# Reshaping a nanobody against a RelE/ParE family toxin

A methionine sat in the middle of our site, on a helix beside a short strand. Around it lay leucines, isoleucines and a valine, bordered by charged side chains. The protein was a type II toxin-antitoxin system RelE/ParE family toxin from Pseudonocardiales, and the binder was a nanobody.

Target sequence: MTYKIEVDPEARDQIRGLPPALLNALGEVMSMLELTPWHGAPFVAANPDGSVRQIVFGHGGTTVVVYMILEHQLRVDVLKVMWVG

Starting nanobody: QVQLQESGGGSVQAGGSLTLSCAASGYTSSNRVTGWFRQAPGKENEGVAAISLLLEETTYADSVKGRFTISRDNAKDTVYLRMNSLKPEDTAIYYCASFNGLRATFENYDYWGQGTQVTVSS

Co-folded model of the target and the binder:
Amino acid sequence: MTYKIEVDPEARDQIRGLPPALLNALGEVMSMLELTPWHGAPFVAANPDGSVRQIVFGHGGTTVVVYMILEHQLRVDVLKVMWVG
Amino acid sequence: QVQLQESGGGSVQAGGSLTLSCAASGYTSSNRVTGWFRQAPGKENEGVAAISLLLEETTYADSVKGRFTISRDNAKDTVYLRMNSLKPEDTAIYYCASFNGLRATFENYDYWGQGTQVTVSS
Repeated sequence: MTYKIEVDPEARDQIRGLPPALLNALGEVMSMLELTPWHGAPFVAANPDGSVRQIVFGHGGTTVVVYMILEHQLRVDVLKVMWVG
Repeated sequence: QVQLQESGGGSVQAGGSLTLSCAASGYTSSNRVTGWFRQAPGKENEGVAAISLLLEETTYADSVKGRFTISRDNAKDTVYLRMNSLKPEDTAIYYCASFNGLRATFENYDYWGQGTQVTVSS
């Protein structure tokens, strides 16, 4: 029911670099990932059922979190957080 | 909704070691920070160590660096403070605390345990 979140080392470094407002927004996204990770958009549009998903967040849509759902383990691996602001 | 229970406190001679445990129950989130705080007689509460679950980031007070280690069990609901090379100045009530967040800081903790006494004799 609830997914466990793991954060890859690259994504950890990227999260540490975010300004506070984006950290707060990402915290809300992380809470959603624990419950409904399949609501994210596919990372590769040609593979809409793929386990690699993305969510745009932050003011003006400047930040993207990319993650992978390991459904059989009820786990979400956060792979990248990209900020263009 | 989080309840925290400390254990492992006690009395030890200077130079000794103790390990404190903080068990969490109730609903817990993966974006969580757990910290240890202490209050010695006549002093203000101070942050000792904190750990961010998701970032695997740790923060220590300068007074304990190199002597104390905060860690988390793979079972995910217990945080430890391993205290080595204890000094009489480490005598205090130690509190476990937590809040939902991503970075390991000593500010804005929402949930607090009852405390466990650590006494270090010279």

Every structure and binding outcome here came from computation, and none was measured. Numbering runs sequentially along each chain rather than following an antibody scheme.

At the start, the nanobody's CDR1 loop met target Ile5, Gly27, Met30 and Glu34. CDR2 reached from the strand across to Arg12 and Arg16, while CDR3 lay against Arg16, Leu23 and Leu26. Each variant was built on, and compared with, the best design so far, which we will call the incumbent. Mutations always refer to the binder.

## 1. Y27S+S29N+L55E+L102Q

Binder Tyr27 had grazed target Glu34, and Ser29 had hydrogen-bonded to it. Binder Leu55 had lain against target Arg12 and Ile15, and Leu102 against Leu26. According to the prediction, these mutations made the binder far worse at holding the target. No reliable pose emerged. Making both leucines polar probably sacrificed hydrophobic contact, though no single mutation could be blamed.

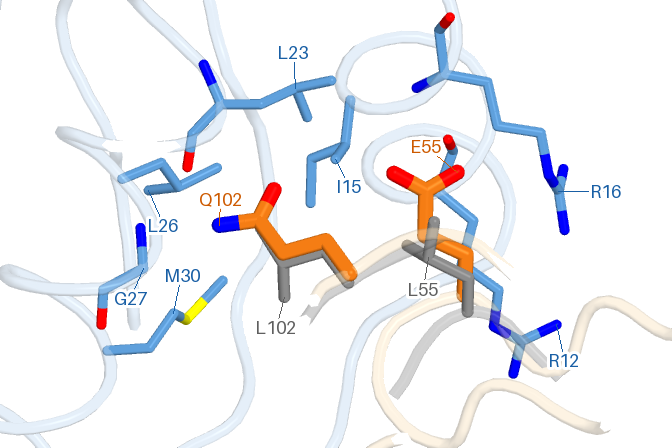
L102Q and L55E on the earlier pose near target Arg12, Ile15 and Leu26, with old side chains gray, new ones orange and target residues blue. The close-ups each come from a single predicted structure, whose polar contacts are dashed; only those that persist from model to model count as bonds in the text.

## 2. E56G

Binder Glu56 had rested against target Arg12 and formed a salt bridge with it. The computed verdict on E56G: a much worse binder, with no dependable placement. Glycine removed the charge and allowed more backbone freedom, either of which could have unsettled CDR2.

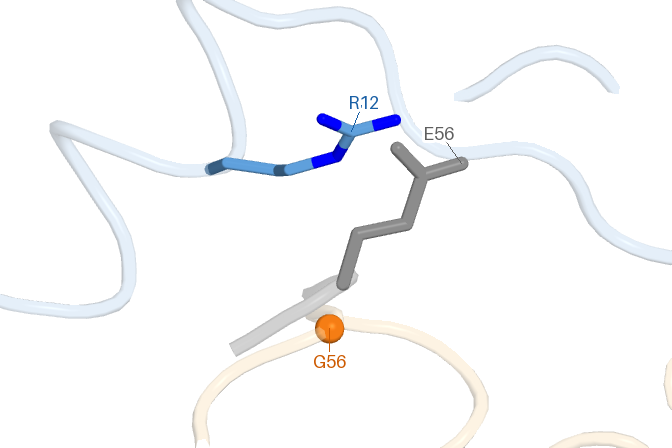
E56G beside target Arg12.

## 3. L55W

Besides touching target Arg12 and Ile15, binder Leu55 had made a backbone hydrogen bond to Arg16. Once L55W was introduced, the nanobody became a far weaker predicted binder. The model could not settle on a complex. Tryptophan is also hydrophobic, so its shape or bulk was the likelier problem.

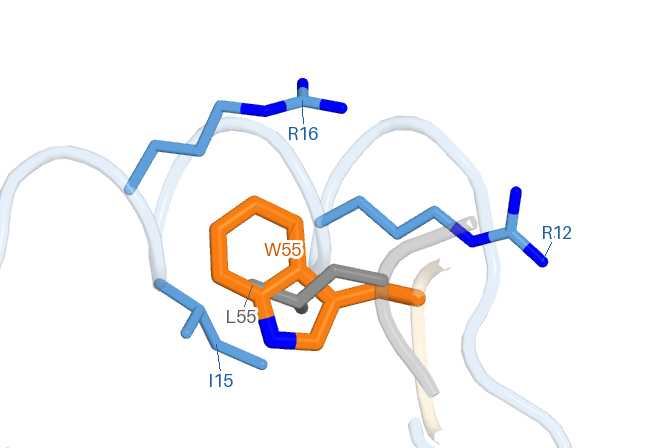
L55W among target Arg12, Ile15 and Arg16.

## 4. S30H+N31F+L55D+R103E

Binder Ser30 had contacted target Ile5 and Glu34, and Asn31 had met Met30 and the Gly27 backbone. Binder Leu55 and Arg103 had both engaged target Arg16. As a variant of the incumbent, this was a much weaker binder in the model, and its position was uncertain. Disturbing all three loops together left the cause unresolved.

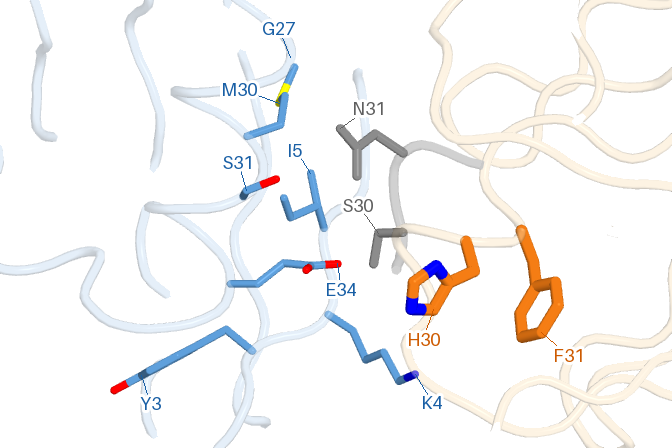
S30H and N31F on the earlier pose, near target Ile5, Met30 and Glu34.

## 5. S29G+S30T+L55Y+L102N

Both binder serines had hydrogen-bonded to target Glu34, while Leu55 and Leu102 had covered Ile15 and Leu26, respectively. The combination sharply weakened predicted binding and gave no trustworthy pose. A ring at 55 and a polar group at 102 may both have suited these surfaces poorly.

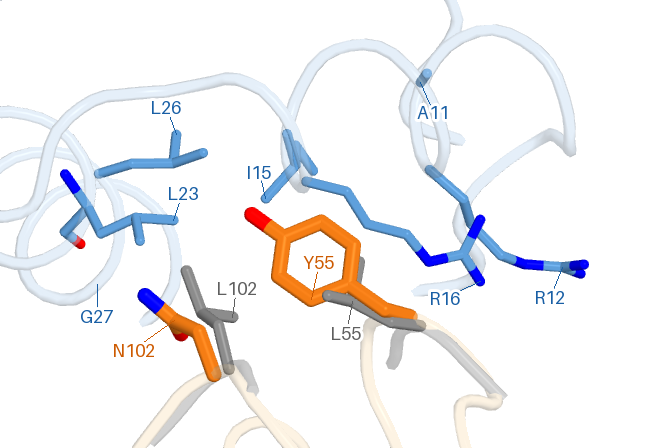
L55Y and L102N on the earlier pose, near target Ile15, Arg16 and Leu26.

## 6. S30D+N31R+L55F

Binder Ser30 had touched target Ile5 and Glu34, Asn31 had leaned on Met30, and Leu55 on Arg12 and Ile15. The modelled affinity trailed the incumbent's by a wide margin, with no convincing complex. Losing Leu55 was a recurring suspect, although the CDR1 mutations could have contributed.

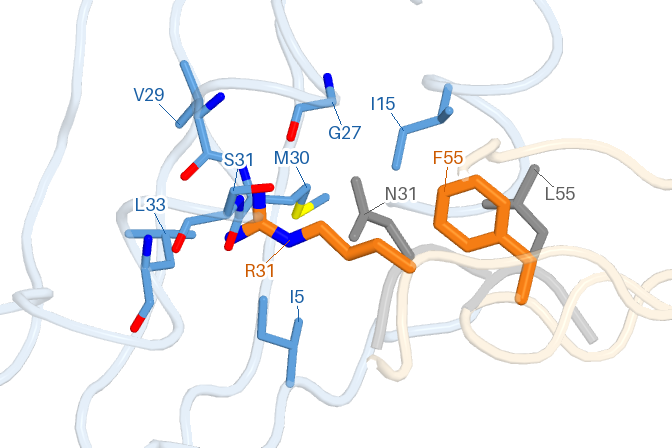
N31R and L55F on the earlier pose, near target Ile5, Ile15 and Met30.

## 7. S29Y+L102F+R103A

Binder Ser29 had bonded to target Glu34, Leu102 had touched Leu26, and Arg103 had stretched along Arg16 and Leu23. The prediction made this variant far worse at holding the target, and could not place it securely. Alanine could not have matched arginine's reach, but either new ring might also have interfered.

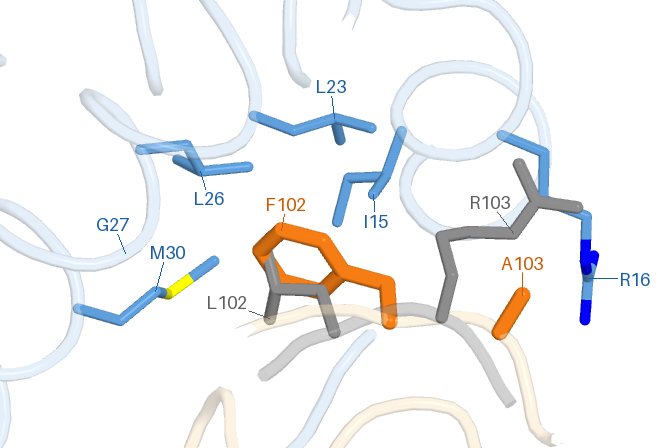
L102F and R103A near target Arg16, Leu23 and Leu26.

## 8. L54V+L102E+R103H

Binder Leu54 had nestled among target Ile5, Val7 and Met30, with Leu102 and Arg103 over Leu26 and Leu23. The predicted result: a far worse binder, lacking a reliable pose. Shortening one leucine and putting a charge in place of another plausibly undermined the hydrophobic center.

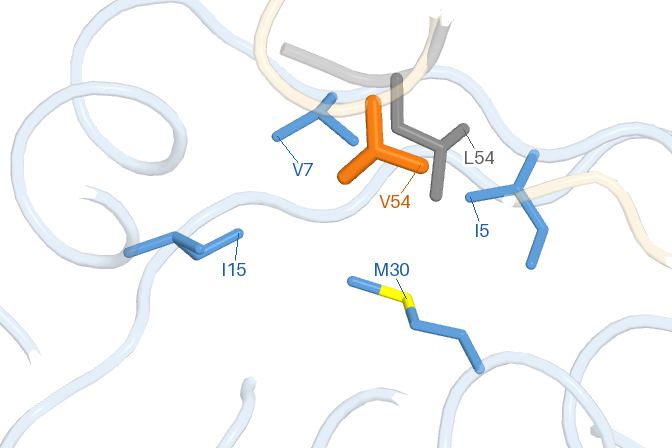
L54V on the earlier pose, among target Ile5, Val7, Ile15 and Met30.

## 9. L102Y

Binder Leu102 had rested on target Leu26. With L102Y in place, the nanobody was expected to be a much weaker binder, and no credible arrangement appeared. Tyrosine's hydroxyl may have been unwelcome on that greasy surface, or its ring may not have fitted this particular pose.

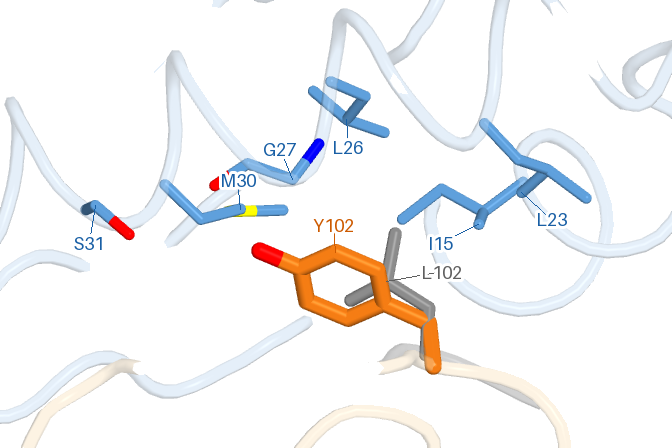
L102Y on the earlier pose, near target Leu23, Leu26 and Met30.

## 10. S30D

Binder Ser30 had touched target Ile5 and hydrogen-bonded to Glu34 through both side chain and backbone. This variant was predicted to be about as effective a binder as the incumbent, which stayed.

Asp30 gained a salt bridge to target Lys4 and a hydrogen bond to the Ile5 backbone, but sat close to the like-charged Glu34. Binder Ala75 and Lys76 also bonded to the strand, while Arg72 approached target Arg12 and Glu56 lost its packing there. The attractions and penalties seemed to cancel.

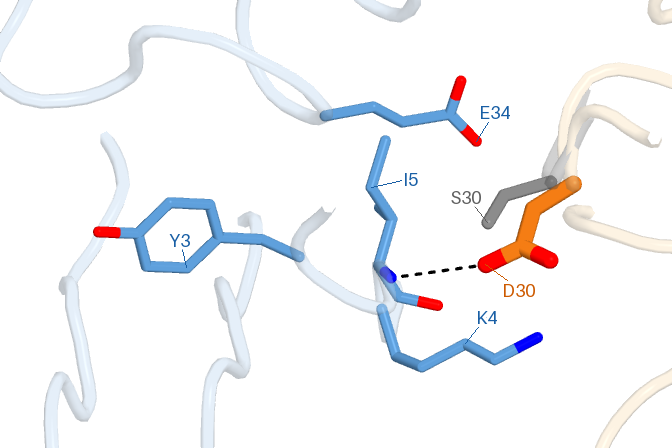
S30D near target Lys4, Ile5 and Glu34.

## 11. N31Y

Binder Asn31 had touched target Met30 and hydrogen-bonded to the Gly27 backbone. N31Y improved predicted binding, and the variant became the incumbent.

Tyr31 spread across target Ile5, Met30 and Glu34, and the pose shifted. Binder Ser29 traded Glu34 for the Ile5 backbone, and Ser30 lost its Ile5 contact and its backbone bond to Glu34. Binder Tyr27 now rested on target Lys4, and Leu54 reached Arg12. Better coverage of the hydrophobic patch probably helped, together with this reseating.

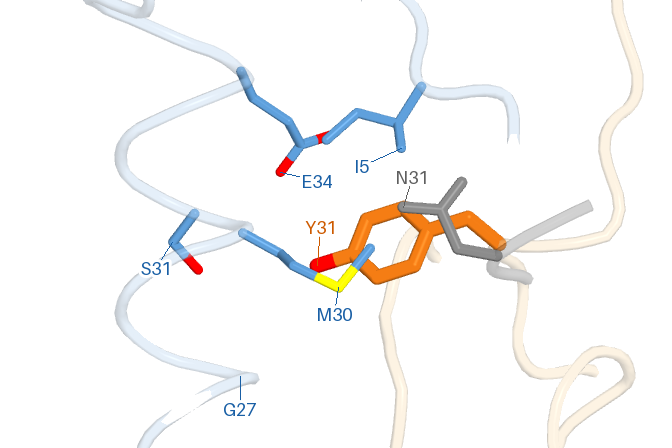
N31Y near target Ile5, Met30 and Glu34, with the old binder laid onto the new pose.

## 12. E107G

Binder Glu107, in CDR3, had made no lasting contact with the target. The computed affinity with E107G trailed that of the incumbent. Gly107 made none either, yet the pose moved, separating binder Tyr27 from target Lys4 and breaking a hydrogen bond from Arg103 to target Asn24. The effect was presumably indirect, through loop shape in this sequence.

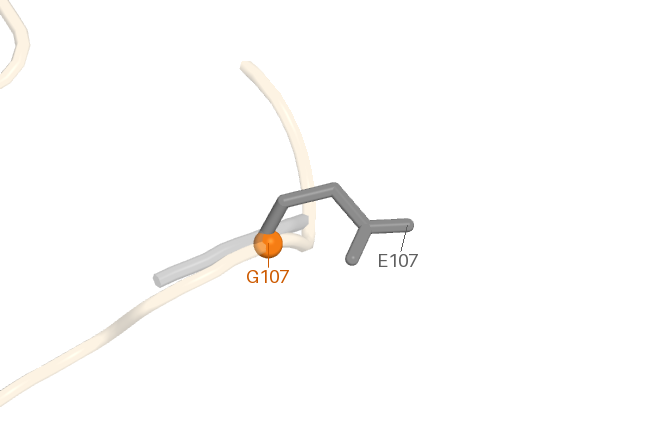
E107G with the old binder laid onto the new pose and no target residue close enough to draw.

## 13. Y27D

Binder Tyr27 had been lying against target Lys4. According to the prediction, Y27D left the binder far worse at holding the target, without a dependable pose. An acid near a lysine sounds attractive, but the ring may have mattered more, by covering the lysine's hydrocarbon stem or supporting CDR1.

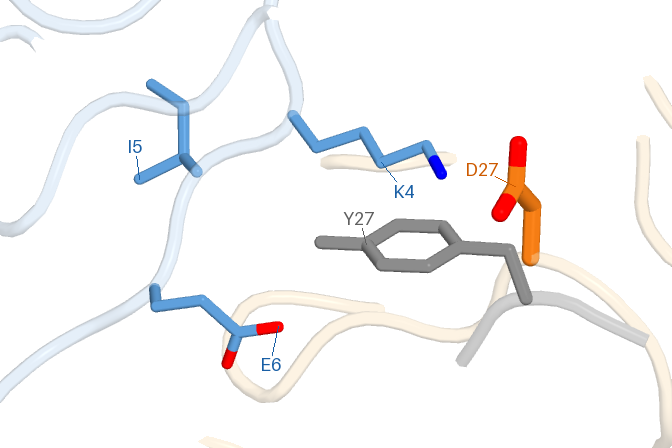
Y27D on the earlier pose, near target Lys4, Ile5 and Glu6.

## 14. Y27W+L53F+N100G+L102S

Binder Tyr27 had contacted target Lys4, and Leu102 now spanned Leu23 and Leu26. Binder Leu53 and Asn100 had only brushed target Arg16 and Glu34, respectively. The modelled outcome: a much worse binder, with no settled position. Serine offered little to the target's leucines, which was one possible cause among several.

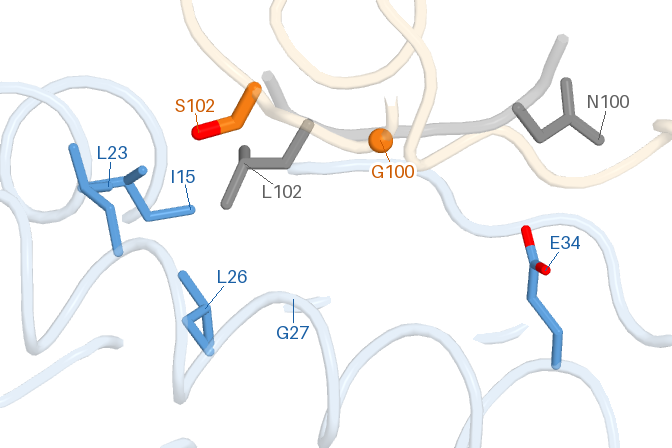
L102S and N100G near target Leu23, Leu26 and Glu34.

## 15. Y31F

Binder Tyr31 had covered target Ile5, Met30 and Glu34. Once Y31F was introduced, the nanobody became a far weaker binder in the prediction, and could not be placed reliably. Only a hydroxyl had gone, so a ring alone was evidently insufficient. The contacts did not explain why, since Tyr31 had shown no hydrogen bond to the target.

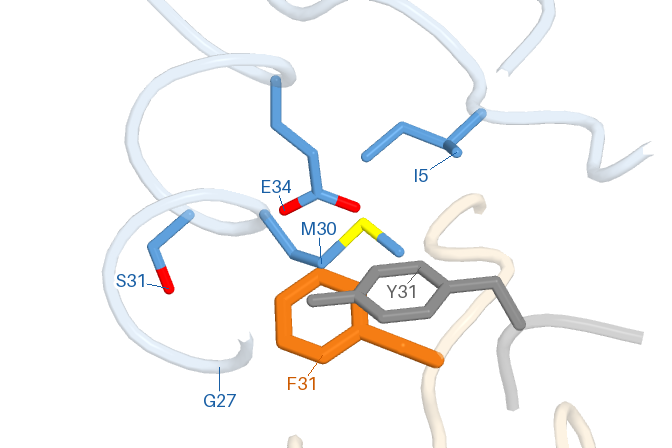
Y31F near target Ile5, Met30 and Glu34.

## 16. Y27W+Y31R+E56W

Binder Tyr27 had met target Lys4, Tyr31 had covered the Met30 patch, and Glu56, since the shift, had paired with Arg16. This variant was a weaker predicted binder than the incumbent.

The pose changed, and neither Trp27 nor Arg31 kept a steady contact. Binder Trp56 leaned on target Arg12, and binder Arg32 bonded to target Gly27, Ser31 and Glu34. These gains apparently could not repay the losses, which included binder Ser29's bond to the strand and Leu54's hold on Arg12 and Arg16.

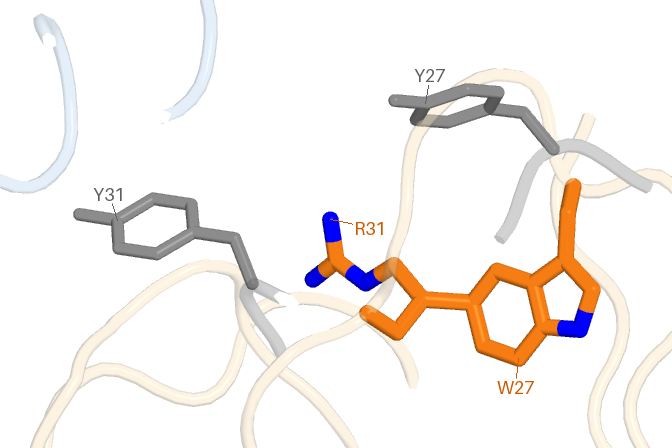
Y31R and Y27W with the old binder laid onto the new pose and no target residue close enough to draw.

## 17. Y27D+Y31L+N100K+R103I

The binder's two tyrosines had touched target Lys4 and the Met30 patch, and Asn100 had grazed Glu34. Binder Arg103 had lain on target Leu23 and bonded to Asn24. These mutations greatly weakened computed binding, leaving no credible pose. Y27D had done as much alone, so we learned little about the others.

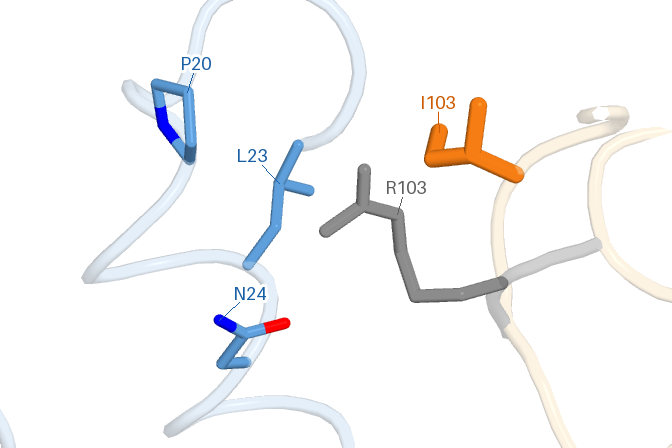
R103I near target Pro20, Leu23 and Asn24.

## 18. S30N+E56D+L102F

Binder Ser30 had only skimmed target Val7, Glu56 had formed a salt bridge with Arg16, and Leu102 had covered Leu23 and Leu26. The predicted affinity exceeded the incumbent's, and all three mutations were carried forward.

Asn30 hydrogen-bonded to the backbone of target Val7, and Phe102 extended the packing to Ile15 and Gly27, while Asp56 made only slight contact with Arg16. Glycine's lack of a side chain plausibly left room for the ring. L102F had fared badly in variant 7, with different partners and before the pose shifted, so context seemed to matter. No mutation could claim the gain alone.

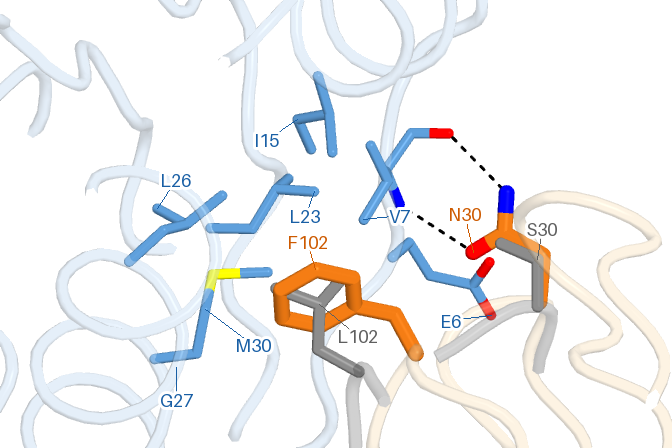
L102F and S30N near target Val7, Ile15, Leu23, Leu26 and Gly27.

## 19. L53H+F99A+E107G+Y109F

Binder Leu53 in CDR2, and Phe99, Glu107 and Tyr109 in CDR3, had no persistent target contacts in this incumbent. In the prediction, the mutations made the binder better at holding the target, and all were kept.

The replacements made no steady contacts either, and binder Ser29 lost some packing against target Lys4, so the contacts did not explain the gain. Loop shape may have changed. Notably, E107G had been a setback on its own in an earlier incumbent.

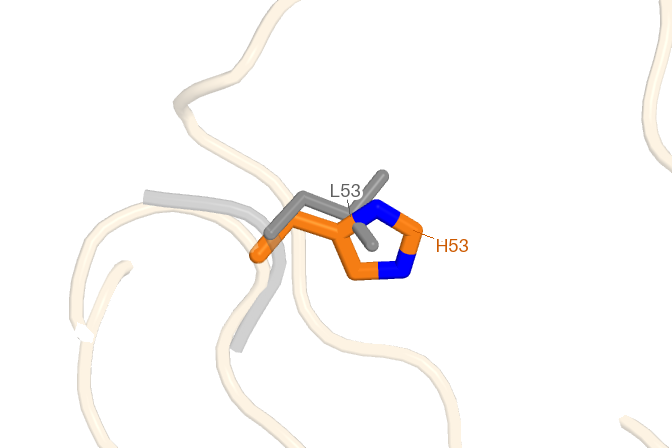
L53H, with no target residue close enough to draw.

## What this target wanted

Variant 19 was the best overall, with a confidently modelled interface and far better predicted binding than the start. It carried S30N+N31Y+L53H+E56D+F99A+L102F+E107G+Y109F.

Final nanobody: QVQLQESGGGSVQAGGSLTLSCAASGYTSNYRVTGWFRQAPGKENEGVAAISHLLDETTYADSVKGRFTISRDNAKDTVYLRMNSLKPEDTAIYYCASANGFRATFGNFDYWGQGTQVTVSS

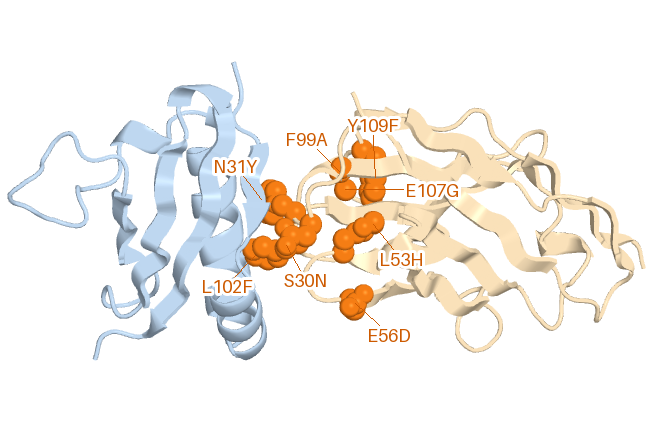
The whole final complex, with the target pale blue, the binder pale orange and side chains that differ from the start as orange spheres.

The predictions favored well-fitted hydrophobic coverage at the center. Binder Tyr31 covered target Ile5 and Met30, Leu54 met Val7 and Arg12, Leu55 met Ile15 and Arg16, and Phe102 lay over Leu23, Leu26 and Gly27.

Around that center, they favored small polar residues that could bond to the target's strand backbone: binder Ser29 to Ile5 and Asn30 to Val7. Binder Tyr27 rested on target Lys4. An acid at 56 faced target Arg16, with Asp56 forming a salt bridge in the final model. Binder Asn100 bonded to target Glu34, and Arg103 combined packing on Leu23 with a hydrogen bond to Asn24.

Single mutations argued against aspartate at 27, phenylalanine at 31, tryptophan at 55, glycine at 56 and tyrosine at 102, each in the design where it was tried. Every variant that replaced Leu55 or Arg103, or put a polar residue at 102, also fared badly, though mostly alongside other mutations. The predictions therefore favored preserving this core, and judging changes away from the interface in the context of the whole sequence.